Student: The target is chorismate mutase from Enterobacterales: MLKICLMAGLLCSFSALADNSASIADVVNQRLALMKDVAGYKAQQHLPVEDLAQESKVLANTQAQAEKLGLEPQSVKPFIVAQMDAAKAIQYRYRADWLAQPEMDWQPQPLEKVRPEIARLSDKILQRLAQRLRQGRSPRTSVRPLFKRFSR

The starting design is a 65-residue minibinder: QDDDDDSEDDRERQLRKFYSKARKFAETLRKFIYYLRELDGDDDDDDEDIIQLIIIIIKILSLKF

Folding the sequences together gives this model.
């Protein structure tokens, strides 16, 4: 947490206090913020970040939820997979950072408190996505990739 | 007898693996951001949230090289 805030020194606090109903990206940021606690729990339990069987189940359940909201399951699959991959990237980064320098004064929240929040945020993301697609907004075509320098 | 080597080599190997995995999966986050921008259109308020996601990518990738 402190490292992210020090890194930017800019933005994190404002987003936490903003109206959370506004954007899909804001809800995604909130969900990713909980991945520190998930990574911390897995580190304490000596569990791997990836669990392919569980991830396959989560994907199937999320597609089923999306279908209940009127989203076509195969059309949203890349979005769901990208979200799950983003969560793993954050978890792996914390695991690496903790191997290099343990965070002695931090403990993860209990998974029983974190898991319901992850579920609520996941549902909210799908609801916002379904709303946006029903509105029929045109994609922005002038967006230029700011990540061209992100290479292997 | 069992694992006589210092855990240092295993920790270094695992550390490199975790950073490599973090970078691998962060490329999907770049695609995710592009996808979100395609959905949102003209609204400038969404750009702040997208910028936060970009900062997360930069932090994951800017590691120690």
């Amino acid at each position: 947490m402190l490292k992210i805030c020090l890194m930017a020194g800019l933005l994190c606090s404002f987003s936490a206090l903003a109206d959370n109903s506004a954007s899909i990206a804001d809800v995604v940021n909130q969900r990713l913020a909980l991945m520190k606690d998930v990574a911390g729990y897995k580190a304490q339990q000596h569990l791997p970040v990836e669990d392919l069987a569980q991830e396959s189940k989560v994907l199937a359940n999320t597609q089923a939820q999306a279908e209940k909201l009127g989203l076509e399951p195969q059309s949203v699959k890349p979005f769901i997979v990208a979200q799950m991959d983003a969560a793993k990237a954050i978890q792996y980064r914390y695991r690496a950072d903790w191997l290099a320098q343990p965070e002695m004064d931090w403990q993860p929240q209990p998974l029983e408190k974190v898991r319901p929040e992850i579920a609520r945020l996941s549902d909210k993301i799908l609801q916002r996505l379904a709303q946006r697609l029903r509105q029929g907004r045109s994609p922005r075509t002038s967006v230029r990739p700011l990540f061209k320098r992100f290479s292997r | 007898q069992d694992d006589d080597d210092d855990s240092e080599d295993d920790r270094e190997r695992q550390l490199r693996k975790f950073y490599s995995k973090a970078r691998k999966f962060a490329e999907t986050l770049r695609k995710f951001i592009y996808y979100l921008r395609e959905l949102d259109g003209d609204d400038d308020d969404d750009d702040e949230d997208i910028i936060q996601l970009i900062i997360i990518i930069i932090k994951i990738l800017s590691l120690k090289f």

Where do they meet?

Tutor: The binder's long first helix lies along a mostly helical target surface, from Leu99 and Tyr92 past Asp85 and Phe79 to Leu129. Its second helix touches target Ala25, Asn29 and Ile90. All structures and binding effects here are predictions and may be mistaken.

Student: What does Arg11→Met + Thr28→Trp + Ile60→Gln do to the binder?

Tutor: It is predicted to impair binding severely, leaving no reliable pose. Originally Arg11 touches target Leu99, Thr28 hydrogen-bonds to Asp85, and Ile60 rests on Ala89 and Ile90. Tryptophan may be too bulky here, but no substitution can be singled out.

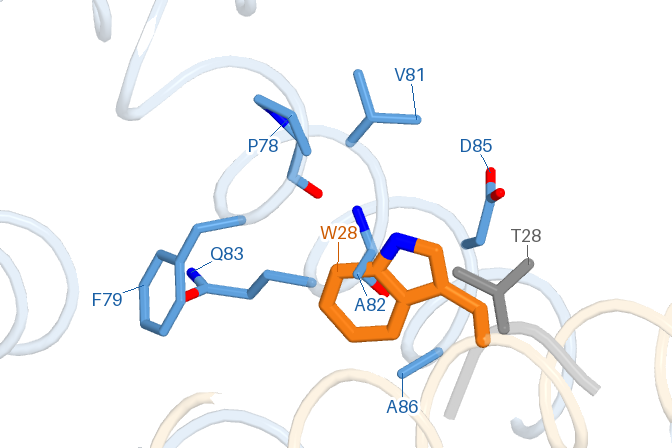
Thr28→Trp overlaid on the earlier pose near target Ala82, Asp85 and Ala86, with the old side chain gray, the new orange and target residues blue. These views use one predicted model apiece and draw its polar contacts as dashes; the description keeps to bonds found in a majority of the models.

Student: And Phe18→Leu + Arg37→Lys + Asp40→Gly?

Tutor: Predicted binding is impaired. Leu18 keeps target Tyr92, Arg95 and Ala96 but misses Leu99, while Gly40 gives up the salt bridge to target Arg132. Position 37 has no steady contact either way. The pose shifts, and either loss could contribute.

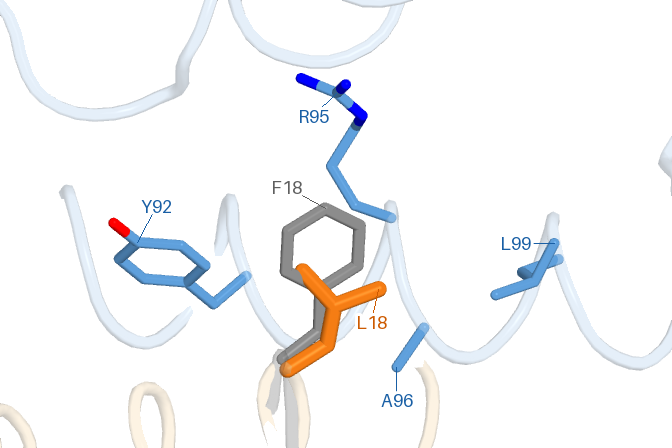
Phe18→Leu with target Tyr92, Arg95, Ala96 and Leu99.

Student: What about Phe25→Glu alone?

Tutor: This is predicted to impair binding. Glutamate gains a salt bridge to target Lys88, but puts negative charge beside target Glu50 and Asp85, where the ring lay. Binder Lys21 also loses its bridge to Glu50. Repulsion and lost ring packing probably outweigh the gain.

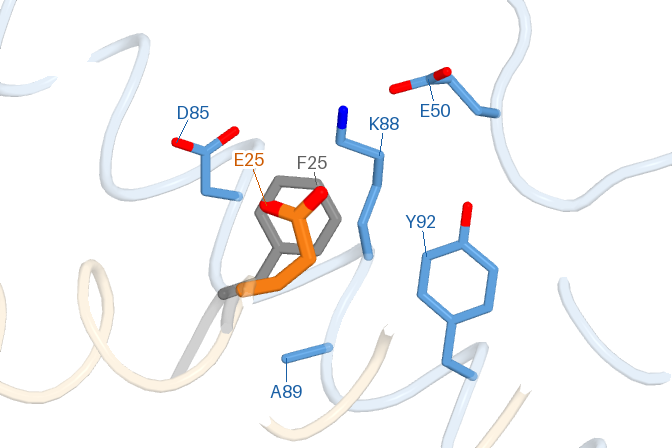
Phe25→Glu with target Glu50, Asp85, Lys88 and Tyr92.

Student: How does Phe18→Tyr fare?

Tutor: Predicted binding barely changes. The ring keeps its contacts and adds a hydrogen bond to target Arg95, which may merely replace one with water.

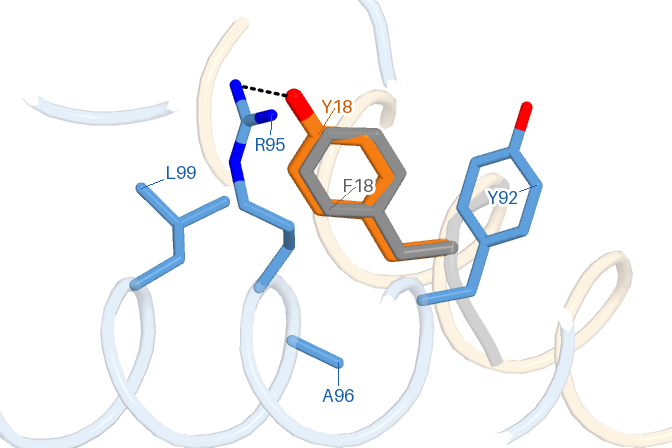
Phe18→Tyr with target Tyr92, Arg95, Ala96 and Leu99.

Student: And Phe25→Tyr + Arg37→Leu + Ile50→Val?

Tutor: The prediction is about level. Tyr25 preserves the ring's packing and hydrogen-bonds to target Glu50 and Lys88. Neither Leu37 nor Val50 holds a steady contact, and binder Leu36 loses target Ile24, Ala25 and Phe79, so gains and losses may cancel.

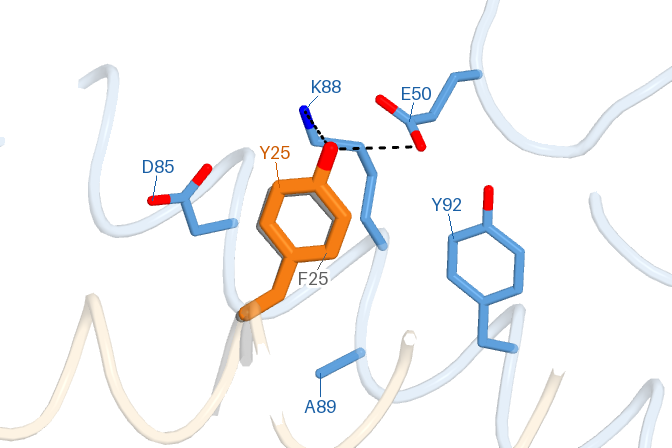
Phe25→Tyr with target Glu50, Asp85, Lys88 and Tyr92.

Student: What happens with Phe18→Pro + Leu39→Lys + Leu53→Met?

Tutor: Modelled binding is badly impaired, and no dependable pose emerges. Proline removes the ring and can disrupt a helix, while lysine puts charge where Leu39 meets target Leu129 and Leu133. Either could be responsible, as could replacing Leu53 against target Ala25 and Asn29.

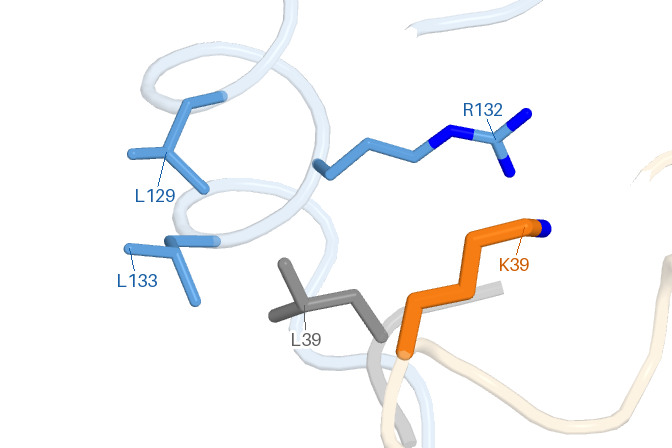
Leu39→Lys overlaid on the earlier pose, with target Leu129, Arg132 and Leu133.

Student: Does Glu27→Lys matter?

Tutor: It leaves predicted binding much the same. Neither side chain steadily touches the target, which probably explains why reversing the charge is tolerated.

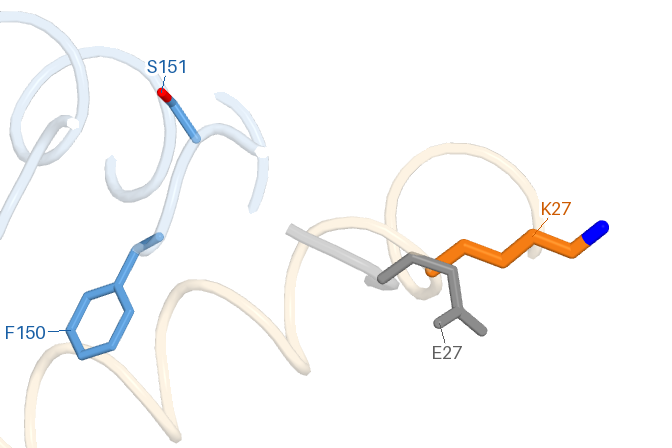
Glu27→Lys with target Phe150 and Ser151.

Student: What about Thr28→Gly?

Tutor: This step is predicted to improve binding and becomes the running best. The hydrogen bond to target Asp85 disappears, and glycine only grazes Ala82, Asp85 and Ala86. Binder Ile60 also loses target Ile90. The contacts don't explain the gain, though removing a side chain may let the helices sit more comfortably together.

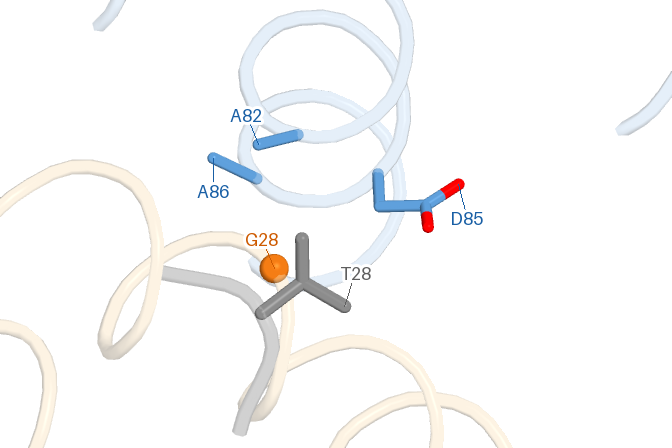
Thr28→Gly with target Ala82, Asp85 and Ala86.

Student: With Gly28 in place, what does Asp46→Glu do?

Tutor: No real change in binding is predicted. Asp46, in the binder's loop, has no steady contact in the running best. Longer glutamate reaches target Ser23, and binder Tyr35 gains target Leu146, but these apparently add little, so Asp46 stays.

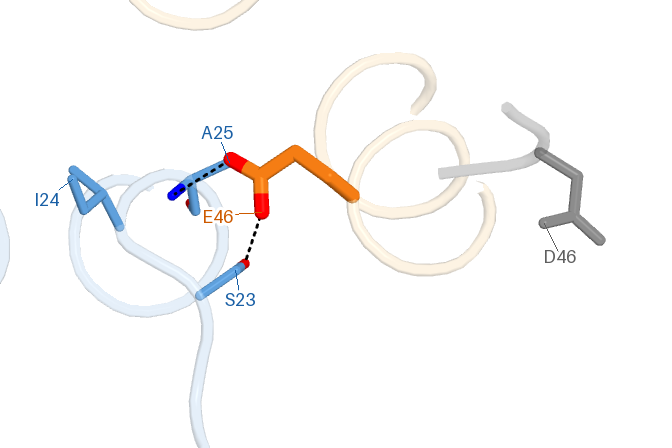
Asp46→Glu near target Ser23, Ile24 and Ala25, with the old binder overlaid on the new pose.

Student: And Arg16→Glu + Phe32→Leu + Asp40→Tyr?

Tutor: Predicted binding improves, and all three carry into the running best. Asp40 only brushes target Arg132 by now, whereas Tyr40 packs against Arg132 and Ile24 and hydrogen-bonds to Ile24's backbone. Leu32 keeps target Phe79, Ala82 and Gln83 but loses Val28. Position 16 has no steady contact either way. Binder Tyr35, Leu39 and Ile60 gain target Leu146, Phe147 and Ile90, respectively. Broader packing may explain the result, but the credit cannot be divided.

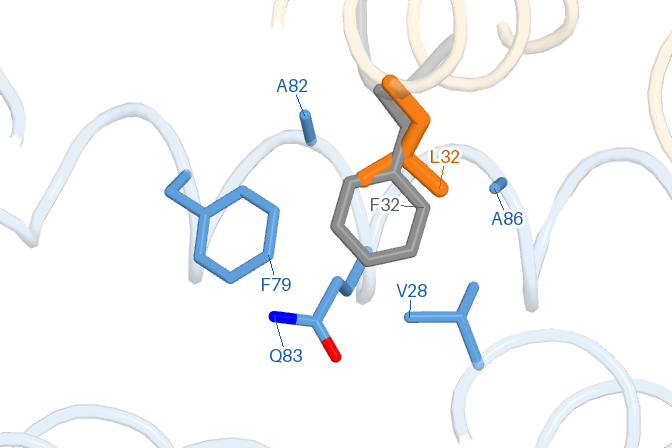
Phe32→Leu with target Val28, Phe79, Ala82 and Gln83.

Student: From there, what about Phe18→Tyr + Lys31→Arg + Leu39→Ile?

Tutor: Binding is expected to stay about the same. Tyr18 retains the ring's contacts, and Arg31 forms a salt bridge to target Asp85. Ile39 keeps target Leu129 and Phe147 while trading Pro139 for Ile24. The extra bridge brings no evident net gain.

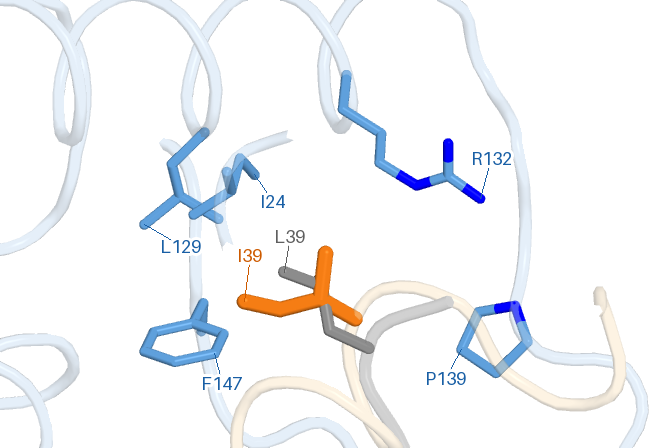
Leu39→Ile with target Ile24, Leu129, Arg132, Pro139 and Phe147.

Student: How about Leu32→Asn + Leu39→Phe + Ile56→Leu?

Tutor: Together they are predicted to impair binding sharply, with a shifted pose. Polar Asn32 loses target Phe79, Ala82 and Gln83. Phe39 leaves target Leu129 and Phe147, touching Ser75 and Pro139, and Leu56 loses target Ile90. Disturbing three nonpolar contact points at once is the likely cause.

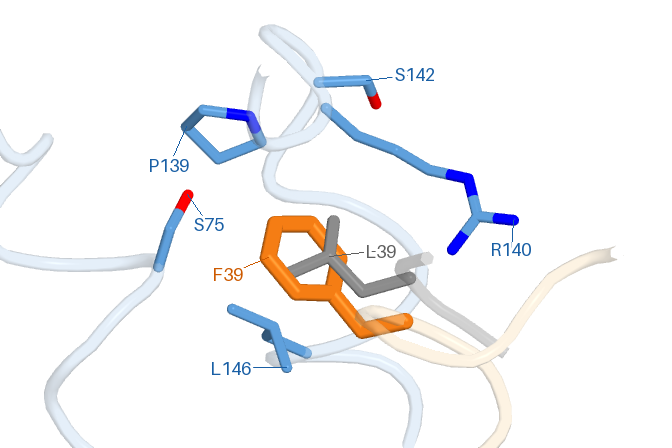
Leu39→Phe near target Ser75 and Pro139, with the old binder overlaid on the new pose.

Student: And Glu38→Phe + Lys59→Val + Lys64→Tyr?

Tutor: The models show impaired binding. Glu38 hydrogen-bonds to target Ser142 and, backbone to backbone, to Arg140, whereas Phe38 keeps only a contact with Val143. Val59 loses the backbone hydrogen bond to target Arg93, and position 64 hardly touches the target either way. The lost polar links plausibly matter.

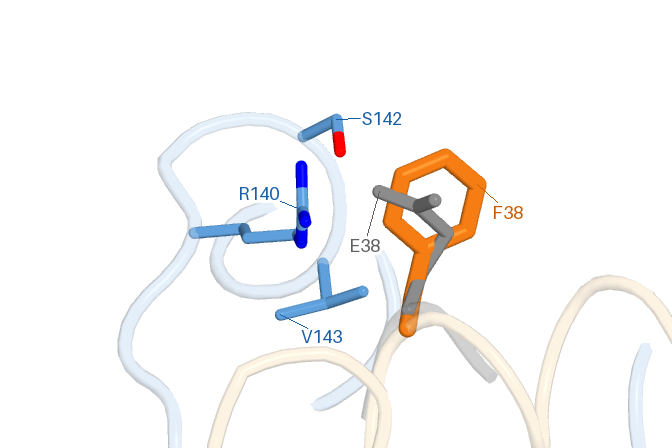
Glu38→Phe with target Arg140, Ser142 and Val143.

Student: What follows from Tyr19→Arg + Tyr35→His + Lys59→Arg?

Tutor: Predicted binding is greatly impaired, and none of the new residues holds a steady contact. Tyr19 lies on target Arg93 and Ala96 and hydrogen-bonds to Asp97, so arginine there might be repelled by Arg93. His35 gives up tyrosine's packing on target Phe79, Ala82 and Leu146, and position 59 loses its bond to Arg93. Their separate shares are unknown.

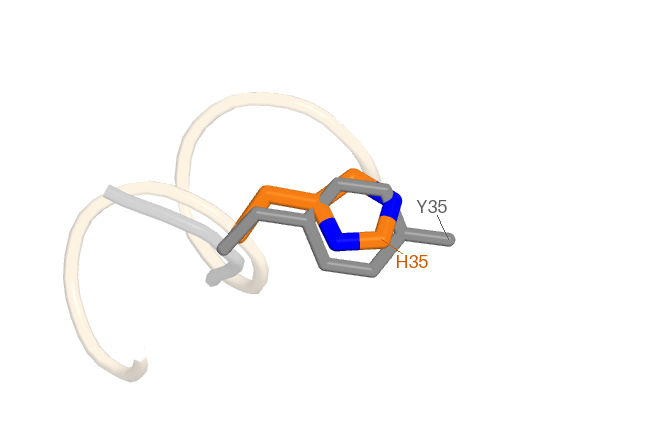
Tyr35→His, with the old binder overlaid on the new pose and no target residue near enough to draw.

Student: What about Arg11→Asn + Gly28→Leu + Ser62→Arg?

Tutor: The predicted impairment is large. Shorter Asn11 loses arginine's hydrogen bonds to the backbone of target Leu99 and Ala100. Leu28 presses against target Asp85, while Arg62 keeps a backbone bond to target Arg93 and adds packing. The pose shifts, and binder Lys21 and Phe25 lose target Glu50. Crowding at 28 would fit the glycine and tryptophan results, but both bulky variants also replace Arg11.

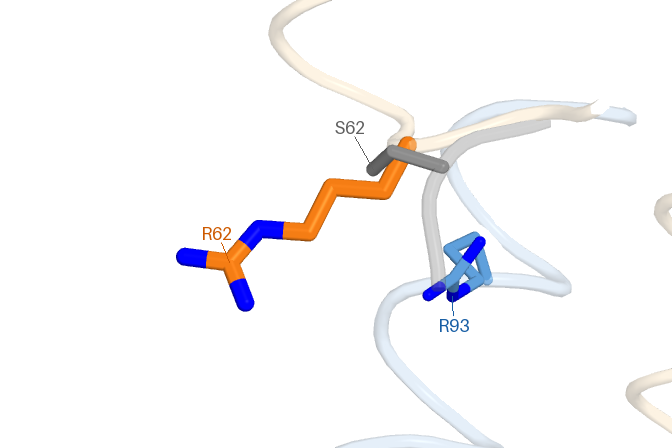
Ser62→Arg beside target Arg93, with the old binder overlaid on the new pose.

Student: And Leu39→Ile by itself?

Tutor: Predicted binding is essentially unchanged. Isoleucine keeps target Leu129 and Phe147, loses Pro139, and meets Arg132 through a backbone hydrogen bond. A similarly sized nonpolar side chain seems to serve equally well.

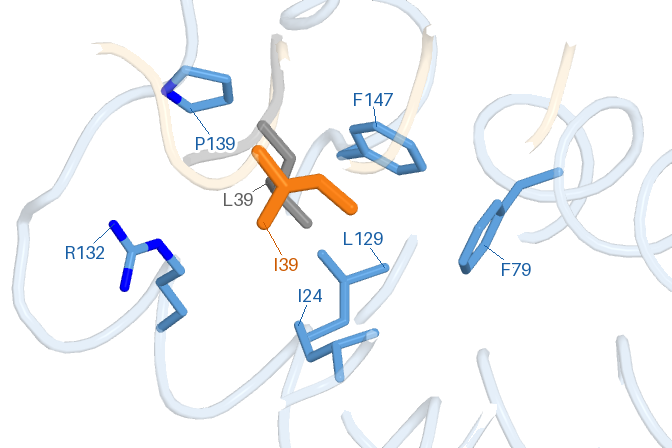
Leu39→Ile with target Leu129, Arg132, Pro139 and Phe147.

Student: Which design is best overall?

Tutor: The one carrying Arg16→Glu + Thr28→Gly + Phe32→Leu + Asp40→Tyr, which is predicted to bind far better than the start, with a confidently modelled interface: QDDDDDSEDDRERQLEKFYSKARKFAEGLRKLIYYLRELYGDDDDDDEDIIQLIIIIIKILSLKF

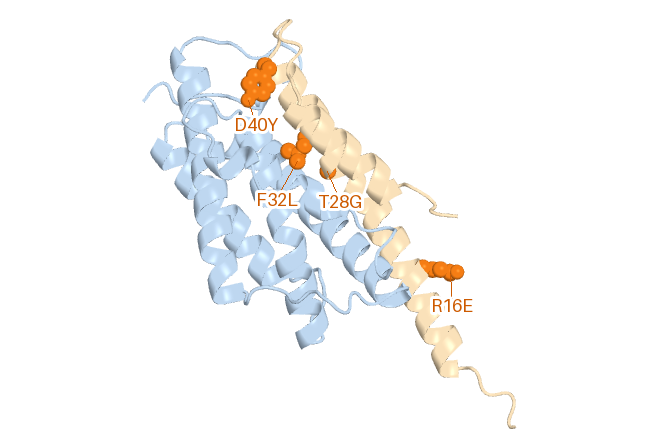
The final complex, with the target pale blue, the binder pale orange and side chains that differ from the start as orange spheres.

Student: So what does this target want from a binder?

Tutor: The predictions favor aromatic rings at binder positions 18 and 25, flanking target Tyr92, with phenylalanine or tyrosine acceptable. They favor glycine at 28, facing target Ala82 and Asp85, and leucine or isoleucine at 39, against target Leu129 and Phe147.

On evidence from combined substitutions, they also favor nonpolar packing at 32, 56 and 60, tyrosines at 19, 35 and 40, and the hydrogen bonds of Arg11, Glu38 and Lys59. They argue against negative charge at 25 and, less certainly, bulk at 28, proline at 18, a polar residue at 32, and lysine or phenylalanine at 39. An extra hydrogen bond or salt bridge does not by itself ensure better predicted binding.